Scientist: How does a small helical binder cover a patch of oily side chains and arginines without burying a charge or crowding its partner? That is the problem at this site on a DUF2867 domain-containing protein from Burkholderiaceae.

The target sequence is: MSLLHTFLPEHQFSERHHIRVNASPARVLDMASQLHVTDFPVARLLLYLRAIPARIAAALGKPSARRIDARFGLHDFTVLGRDGDQEFALGLVGRFWESAGGLIHVEASAFRTFSEPDIAKLVMTFVARPEGADTLLTTRTCVHCSSTTALRRFTPYWILIRMPSGLIRRMMLQRIKQLAEADDAPLTRPE

The starting minibinder is: HKLKKDLKSLKKFAKAVAKQSIKLAKEEVKKLKKEGKDKIDIIINVLSVVTSYVTNATLMSMAQ

Co-folded model of the target and the binder:
Amino acid sequence: MSLLHTFLPEHQFSERHHIRVNASPARVLDMASQLHVTDFPVARLLLYLRAIPARIAAALGKPSARRIDARFGLHDFTVLGRDGDQEFALGLVGRFWESAGGLIHVEASAFRTFSEPDIAKLVMTFVARPEGADTLLTTRTCVHCSSTTALRRFTPYWILIRMPSGLIRRMMLQRIKQLAEADDAPLTRPE
Amino acid sequence: HKLKKDLKSLKKFAKAVAKQSIKLAKEEVKKLKKEGKDKIDIIINVLSVVTSYVTNATLMSMAQ
């Protein structure tokens, strides 16, 4: 049973991309698991800009709202697990359509059973399948909305964020490919 | 030709994000005025809403 099925048995939204990588499945998943959103200059700039209002509030002696300190990145994802050299999964829970991110922290052990009205659960997986000397890396992002209200609010948001997804996902997959195929790329051994 | 399609998609996304950001800013101003917040509080919170939305929407598109 896949990690996706284990943590998100039902979903209304799905997106899938793949790339062929000339490296072992283990190395491909290692590189995928080490990729950070801060590896991308635009993302670094946006995260910096997002922090400015909290810095201004602090300088003026005003308590910052929890929303101002909210951050999105791989460290905001919950690592759901890794199945050897086959699959790696990340999870996110929240009301993503809300202006301040709407993230809810949920531990991996509670992710599947976590239940609240009007939320969305997102699982992002990386699946590595050997193909001769190459690996076929497939990434899927699946979202389950807990109610009709969540579905109505998330659907326009999903349509919005899908607009650049082909470009951005190709860039991310190409980066993983470059790292995995490079002789000097760092390796992380699974323990 | 892929470059042209990617630029169209990115421009469309940027326009949609900008449109929604303006809407959220207006809603936040209205909300905070109703709560009796002063001008400085309104400016800080509107900036927070807009920068959070732009950043979070862009980062969520990366999770696709």

Colleague: Every structure and binding effect here is a model's prediction, untested by any assay. The binder has two helices, and the second makes most of the contacts. Each mutant is built on the best design so far and compared with it.

Scientist: Binder Met62 lies against target Val37, Phe40, Ala43 and Ile168, and its backbone hydrogen-bonds to target Arg169. Tell me whether p.Met62Lys affects binding.

Colleague: It seems to: predicted binding weakens, so methionine stays. Lysine keeps only target Phe40 and Ile168 and loses the hydrogen bond. Its charge is probably a poor match for this hydrophobic pocket.

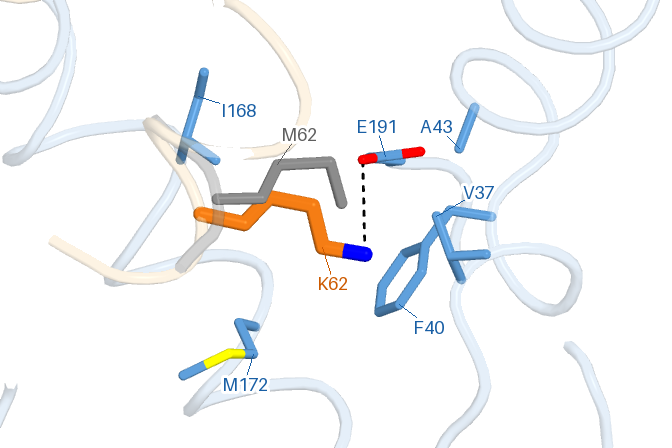
Binder p.Met62Lys near target Val37, Phe40, Ala43 and Ile168, with the old side chain gray, the new one orange and target residues blue. Each close-up shows one of several predicted models, with close polar atoms joined by dashes; the text follows the consensus of the predictions, so the two can differ.

Scientist: Binder Leu24 touches target Ser99, and binder Leu47 rests on target Pro53. Is binding lost with p.Leu24Ala plus p.Leu47Arg?

Colleague: Predicted binding declines sharply, and the pair is dropped. The model cannot place this mutant reliably, so there are no new contacts to read. Either substitution could be responsible.

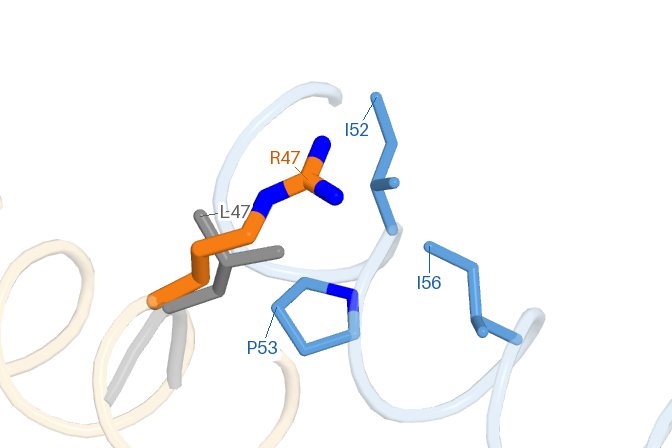
Binder p.Leu47Arg, overlaid on the earlier pose, near target Ile52, Pro53 and Ile56.

Scientist: Is p.Leu47Arg favourable by itself, changing only that contact with target Pro53?

Colleague: No, it is predicted to be strongly unfavourable, again with no dependable pose, so leucine stays. Arginine alone is enough to do the damage, probably because a nonpolar stretch of target helix offers its charge no partner. The separate effect of p.Leu24Ala remains unknown.

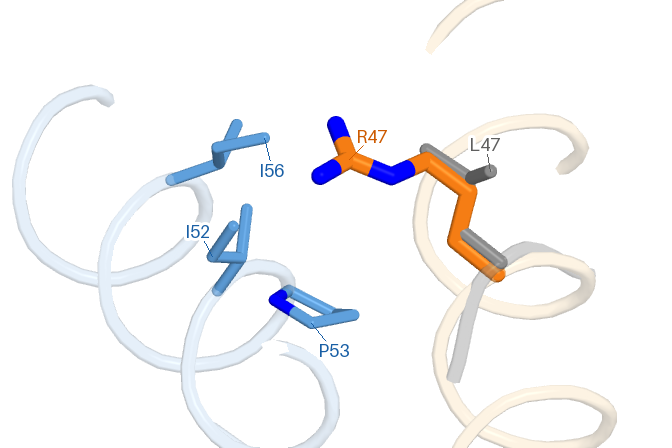
Binder p.Leu47Arg alone, overlaid on the earlier pose, beside target Ile52, Pro53 and Ile56.

Scientist: Binder Ile44 sits against target Ile56 and Ala57. Any binding penalty from p.Ile44Lys?

Colleague: Yes, a large predicted penalty, so isoleucine stays. The binding position becomes uncertain. Lysine would bring a charge to that same oily helix, close to target Lys62, which plausibly explains the loss.

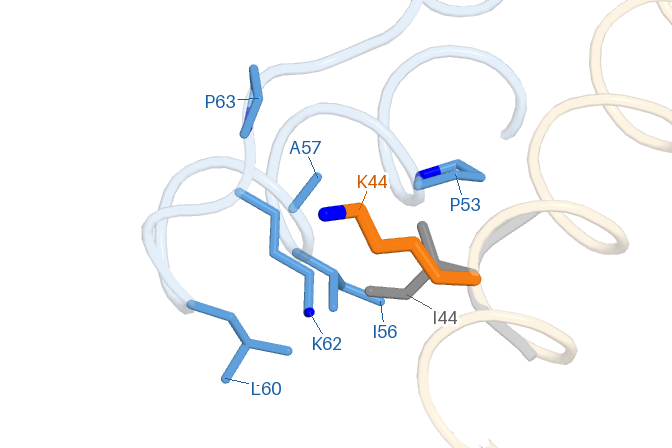
Binder p.Ile44Lys, overlaid on the earlier pose, near target Ile56, Ala57 and Lys62.

Scientist: Binder Phe13 covers target Leu160, Met163 and Pro164, while binder Met62 occupies the pocket by target Phe40. Rate p.Phe13Val with p.Met62Phe: helps, hurts, or neutral?

Colleague: It hurts badly in the prediction, and neither is kept. No convincing complex emerges. Valine may be too short to replace the ring, but this pair cannot tell us which substitution is at fault.

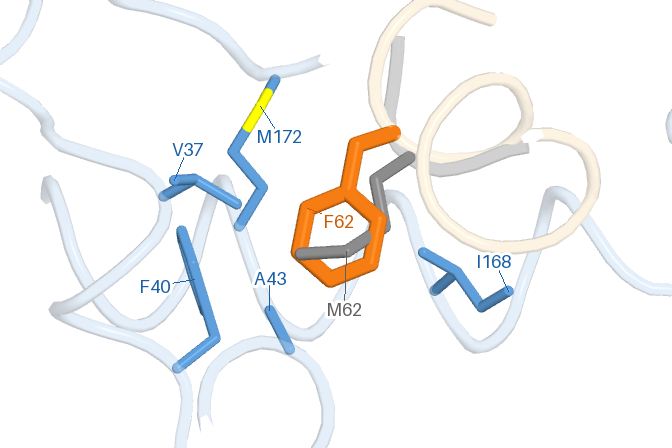
Binder p.Met62Phe among target Val37, Phe40, Ala43, Ile168 and Met172.

Scientist: Binder Ser48 touches target Pro53. Tell me whether p.Ser48Lys affects binding when combined with p.Phe13Val, at the contact around target Met163.

Colleague: It seems to: predicted binding weakens greatly, the pose is unreliable, and both are discarded. Two mutants with Val13 have now fared poorly, which casts suspicion on losing the binder's ring. It is never changed alone, though, and lysine by target Pro53 could be harmful too.

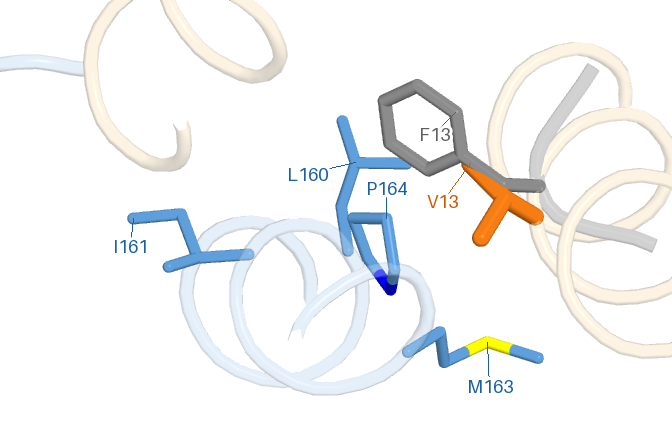
Binder p.Phe13Val beside target Leu160, Ile161, Met163 and Pro164.

Scientist: Binder Val17 contacts target Leu160. Is binding lost with p.Val17Ala?

Colleague: No, the model predicts a gain, making this the best design so far. Alanine still reaches target Leu160. Binder Tyr53 now settles against target Tyr157 and Leu160, giving up its backbone hydrogen bond to target Ser99. The smaller side chain may make room for that ring, and alanine also suits a helix better than valine does.

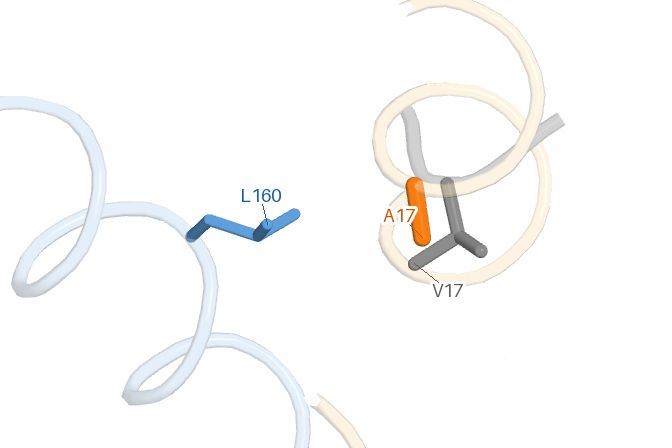
Binder p.Val17Ala next to target Leu160.

Scientist: Binder Ser9 only grazes target Met163, and binder Leu24 leans on target Ser99. Are p.Ser9Asn and p.Leu24Phe favourable together?

Colleague: Yes, favourable by prediction, and both carry forward. Asparagine is just as marginal a contact, and phenylalanine still meets target Ser99. Binder Asn56 gains a hydrogen bond to the backbone of target Ala100. The larger ring may seat the binder better against that loop, though the credit belongs to the pair.

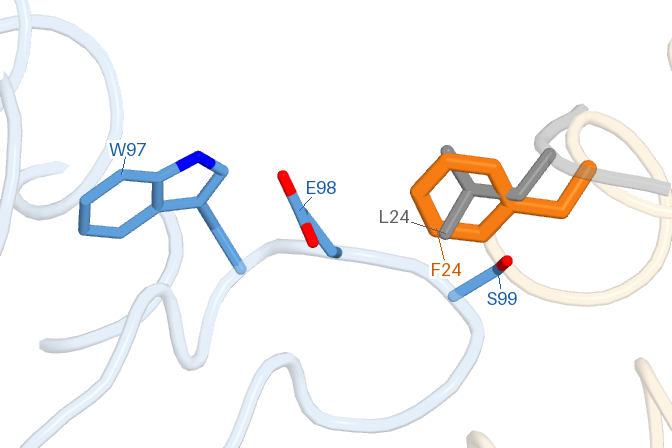
Binder p.Leu24Phe by target Trp97, Glu98 and Ser99.

Scientist: Binder Phe24 now touches target Ser99, and binder Ala63 touches target Met124. Any penalty from p.Phe24Leu with p.Ala63Leu?

Colleague: Yes, a predicted penalty, so neither stays. Binder Leu63 adds target Phe77 and backbone hydrogen bonds to target Thr141 and Arg169. Binder Leu24 keeps its contact, but the bond from binder Asn56 to target Ala100 disappears. That fits a useful role for the ring, without excluding a cost from the bulkier residue at 63.

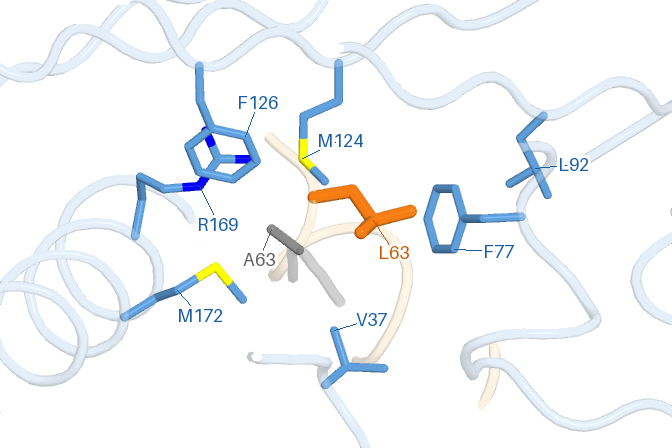
Binder p.Ala63Leu near target Phe77, Met124 and Arg169.

Scientist: Binder Val49 hardly reaches target Ser99, and binder Ser52 lies against target Arg50. How do you rate p.Val49Asp with p.Ser52Ala?

Colleague: The pair hurts predicted binding and is set aside. Aspartate contacts target Ser99 and alanine adds target Ile68, but binder Ile44 loses target Pro53 and Ile56. Aspartate forms no salt bridge to repay any lost hydration, and the helix may shift, although the two substitutions cannot be separated.

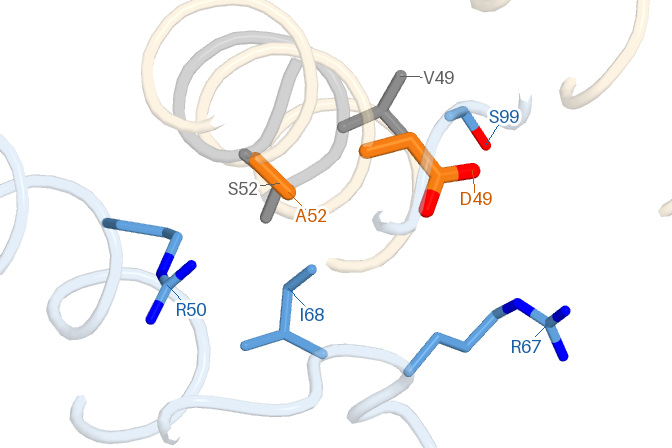
Binder p.Val49Asp and p.Ser52Ala near target Arg50, Ile68 and Ser99.

Scientist: Binder Asp6 touches target Leu167 and forms a salt bridge with target Arg170. Binder Tyr53 contacts target Ser99, Tyr157 and Leu160. Tell me whether p.Asp6Tyr with p.Tyr53Val affects binding.

Colleague: It seems to: predicted binding falls steeply, and both are rejected. With no trustworthy pose, I can only infer a cause. One substitution removes a charge partner and the other a broad aromatic surface, and either might matter.

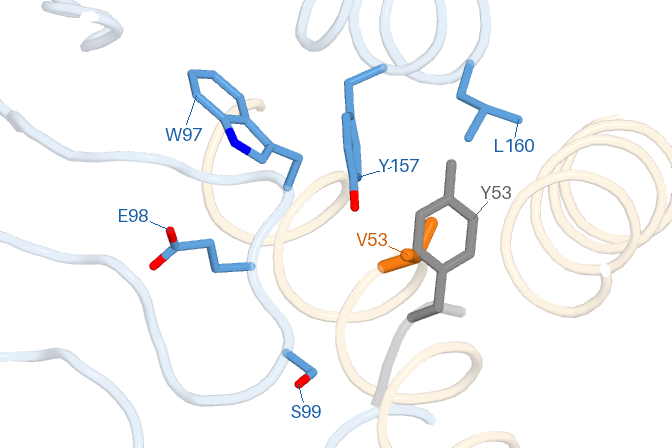
Binder p.Tyr53Val near target Ser99, Tyr157 and Leu160.

Scientist: Binder Ala57 just brushes target Tyr157, Leu160 and Ile161. Is binding lost with p.Ala57Thr?

Colleague: No, predicted binding is roughly preserved, and alanine stays for lack of a gain. Threonine hydrogen-bonds to target Tyr157 and fits against it and Leu160, while binder Leu10 loses target Leu167. The position seems to tolerate a little more bulk without rewarding it.

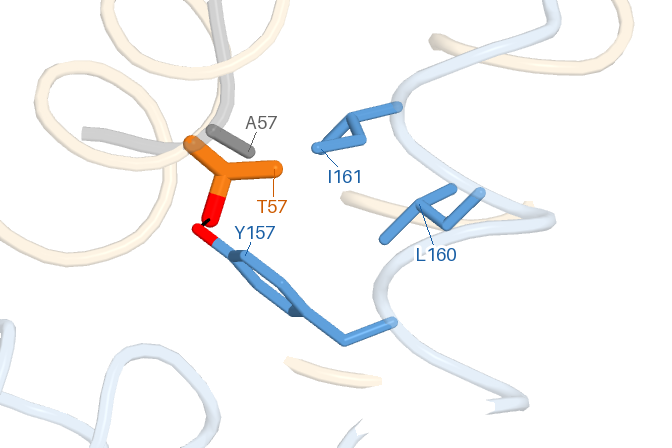
Binder p.Ala57Thr beside target Tyr157, Leu160 and Ile161.

Scientist: Binder Met62 sits among target Val37, Phe40, Ala43 and Ile168. The terminal binder Gln64 now only skims a patch that includes target Phe77 and Met124. Is p.Met62Phe with p.Gln64Ile a favourable change?

Colleague: Yes, the prediction is favourable, and this becomes the best design so far. Phenylalanine keeps the pocket contacts and adds target Met172 and a backbone hydrogen bond to target Arg169. Isoleucine nestles against target Thr141, Trp158, Ile161, Arg162 and Ser165, with its backbone bonded to target His17. Better filling of the site probably helps, though neither substitution earns sole credit. Since binder Phe62 can be accommodated, p.Phe13Val looks the likelier cause of their earlier joint loss.

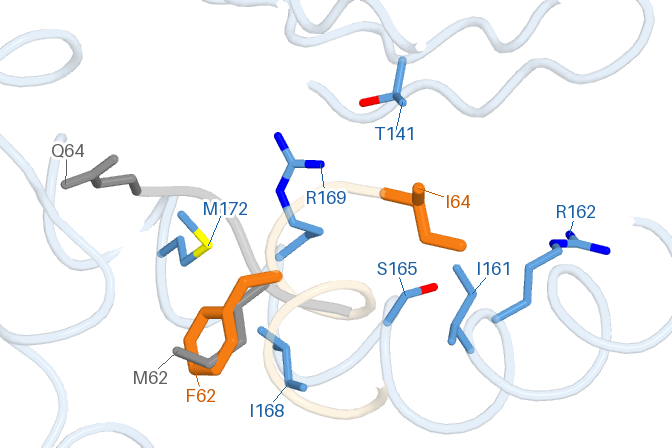
Binder p.Met62Phe and p.Gln64Ile near target Thr141, Ile161, Ile168 and Met172, with the old binder overlaid on the new pose.

Scientist: Back to binder Ser52, against target Arg50. Any penalty from p.Ser52Asp?

Colleague: None is predicted, and no bonus either, so serine stays. Aspartate trades that contact for salt bridges to target Arg66 and Arg71, and binder Ser48 hydrogen-bonds to both. Binder Leu59 loses target Val37. The charge pairs may only repay the cost of displacing water.

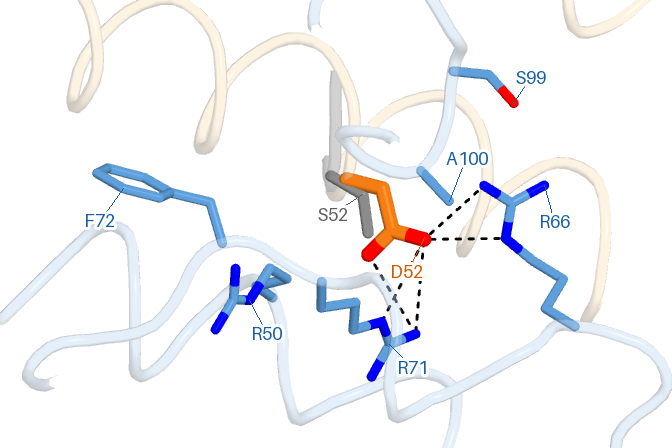
Binder p.Ser52Asp near target Arg50, Arg66 and Arg71.

Scientist: Binder Ala57 lightly touches target Tyr157, Leu160 and Ile161, and the backbone of binder Ala63 bonds to target Thr141 and Arg169. How do you rate p.Ala57Val with p.Ala63Ile?

Colleague: Neutral in the model, so both alanines remain. Valine makes fuller contact with the same neighbours, and isoleucine reaches target Leu74, Phe77, Leu122 and Met124. However, the bond to target Arg169 goes, and binder Tyr53 leaves target Tyr157. The gains and losses may cancel.

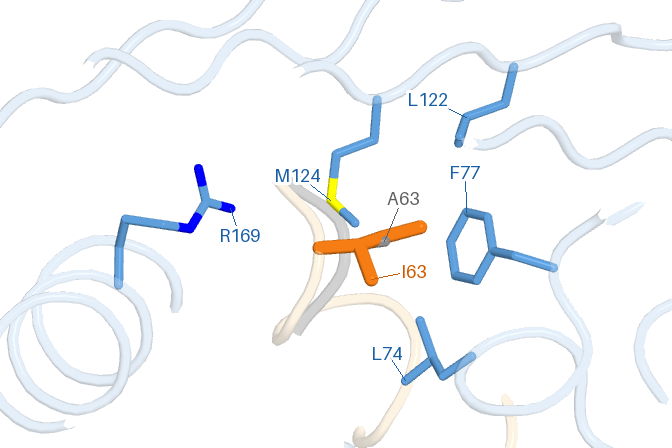
Binder p.Ala63Ile among target Leu74, Phe77, Leu122, Met124 and Arg169.

Scientist: Binder Tyr53 rests on target Tyr157 and Leu160, and binder Thr58 on target Leu46. Tell me whether p.Tyr53Phe with p.Thr58Arg affects binding.

Colleague: It seems to: predicted binding weakens markedly, and both are dropped. Phenylalanine keeps the ring's contacts and gains a backbone hydrogen bond to target Ser99. Arginine lies against target Leu46 and Ile168, while binder Ile44 loses target Pro53 and Ile56. I suspect the charge in oily surroundings, but the missing tyrosine hydroxyl could also matter.

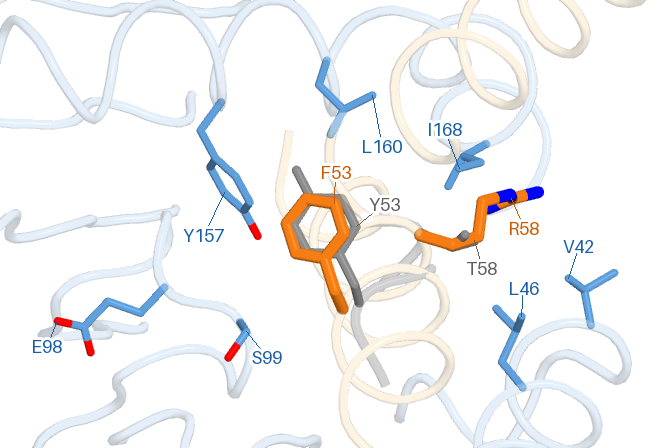
Binder p.Tyr53Phe and p.Thr58Arg near target Leu46, Ser99, Tyr157, Leu160 and Ile168.

Scientist: Which design is best overall?

Colleague: The one carrying p.Ser9Asn, p.Val17Ala, p.Leu24Phe, p.Met62Phe and p.Gln64Ile. It is predicted to bind far better than the start, and its interface is modelled with confidence.

Its sequence is: HKLKKDLKNLKKFAKAAAKQSIKFAKEEVKKLKKEGKDKIDIIINVLSVVTSYVTNATLMSFAI

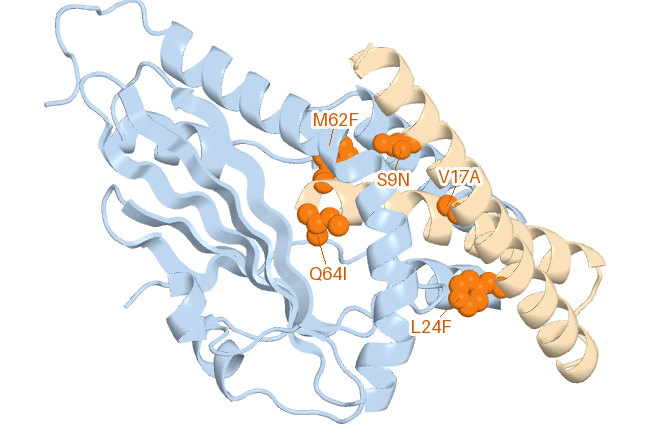
The final complex, with the target pale blue, the binder pale orange and side chains that differ from the start as orange spheres.

Scientist: So what does this target want from a binder?

Colleague: The predictions favour hydrophobic anchors along the binder's second helix: Ile44 and Leu47 against the target helix bearing Pro53, and Phe62 with Ile64 in the recess around target Phe40 and Ile161. Binder Leu59, Met60 and the polar contacts of Thr55 and Asn56 persist, but are never varied.

They also favour a small residue at binder position 17, by target Leu160. Aromatic rings at binder positions 13, 24 and 53 and the salt bridge from binder Asp6 to target Arg170 look worth keeping, although that evidence comes from paired substitutions.

Avoid positive charges at binder positions 44, 47 and 62, and probably at 58. Extra bulk at 57 or 63 and new salt bridges from 52 bring no predicted gain in these mutants, so judge each added contact by what the rest of the interface gives up for it.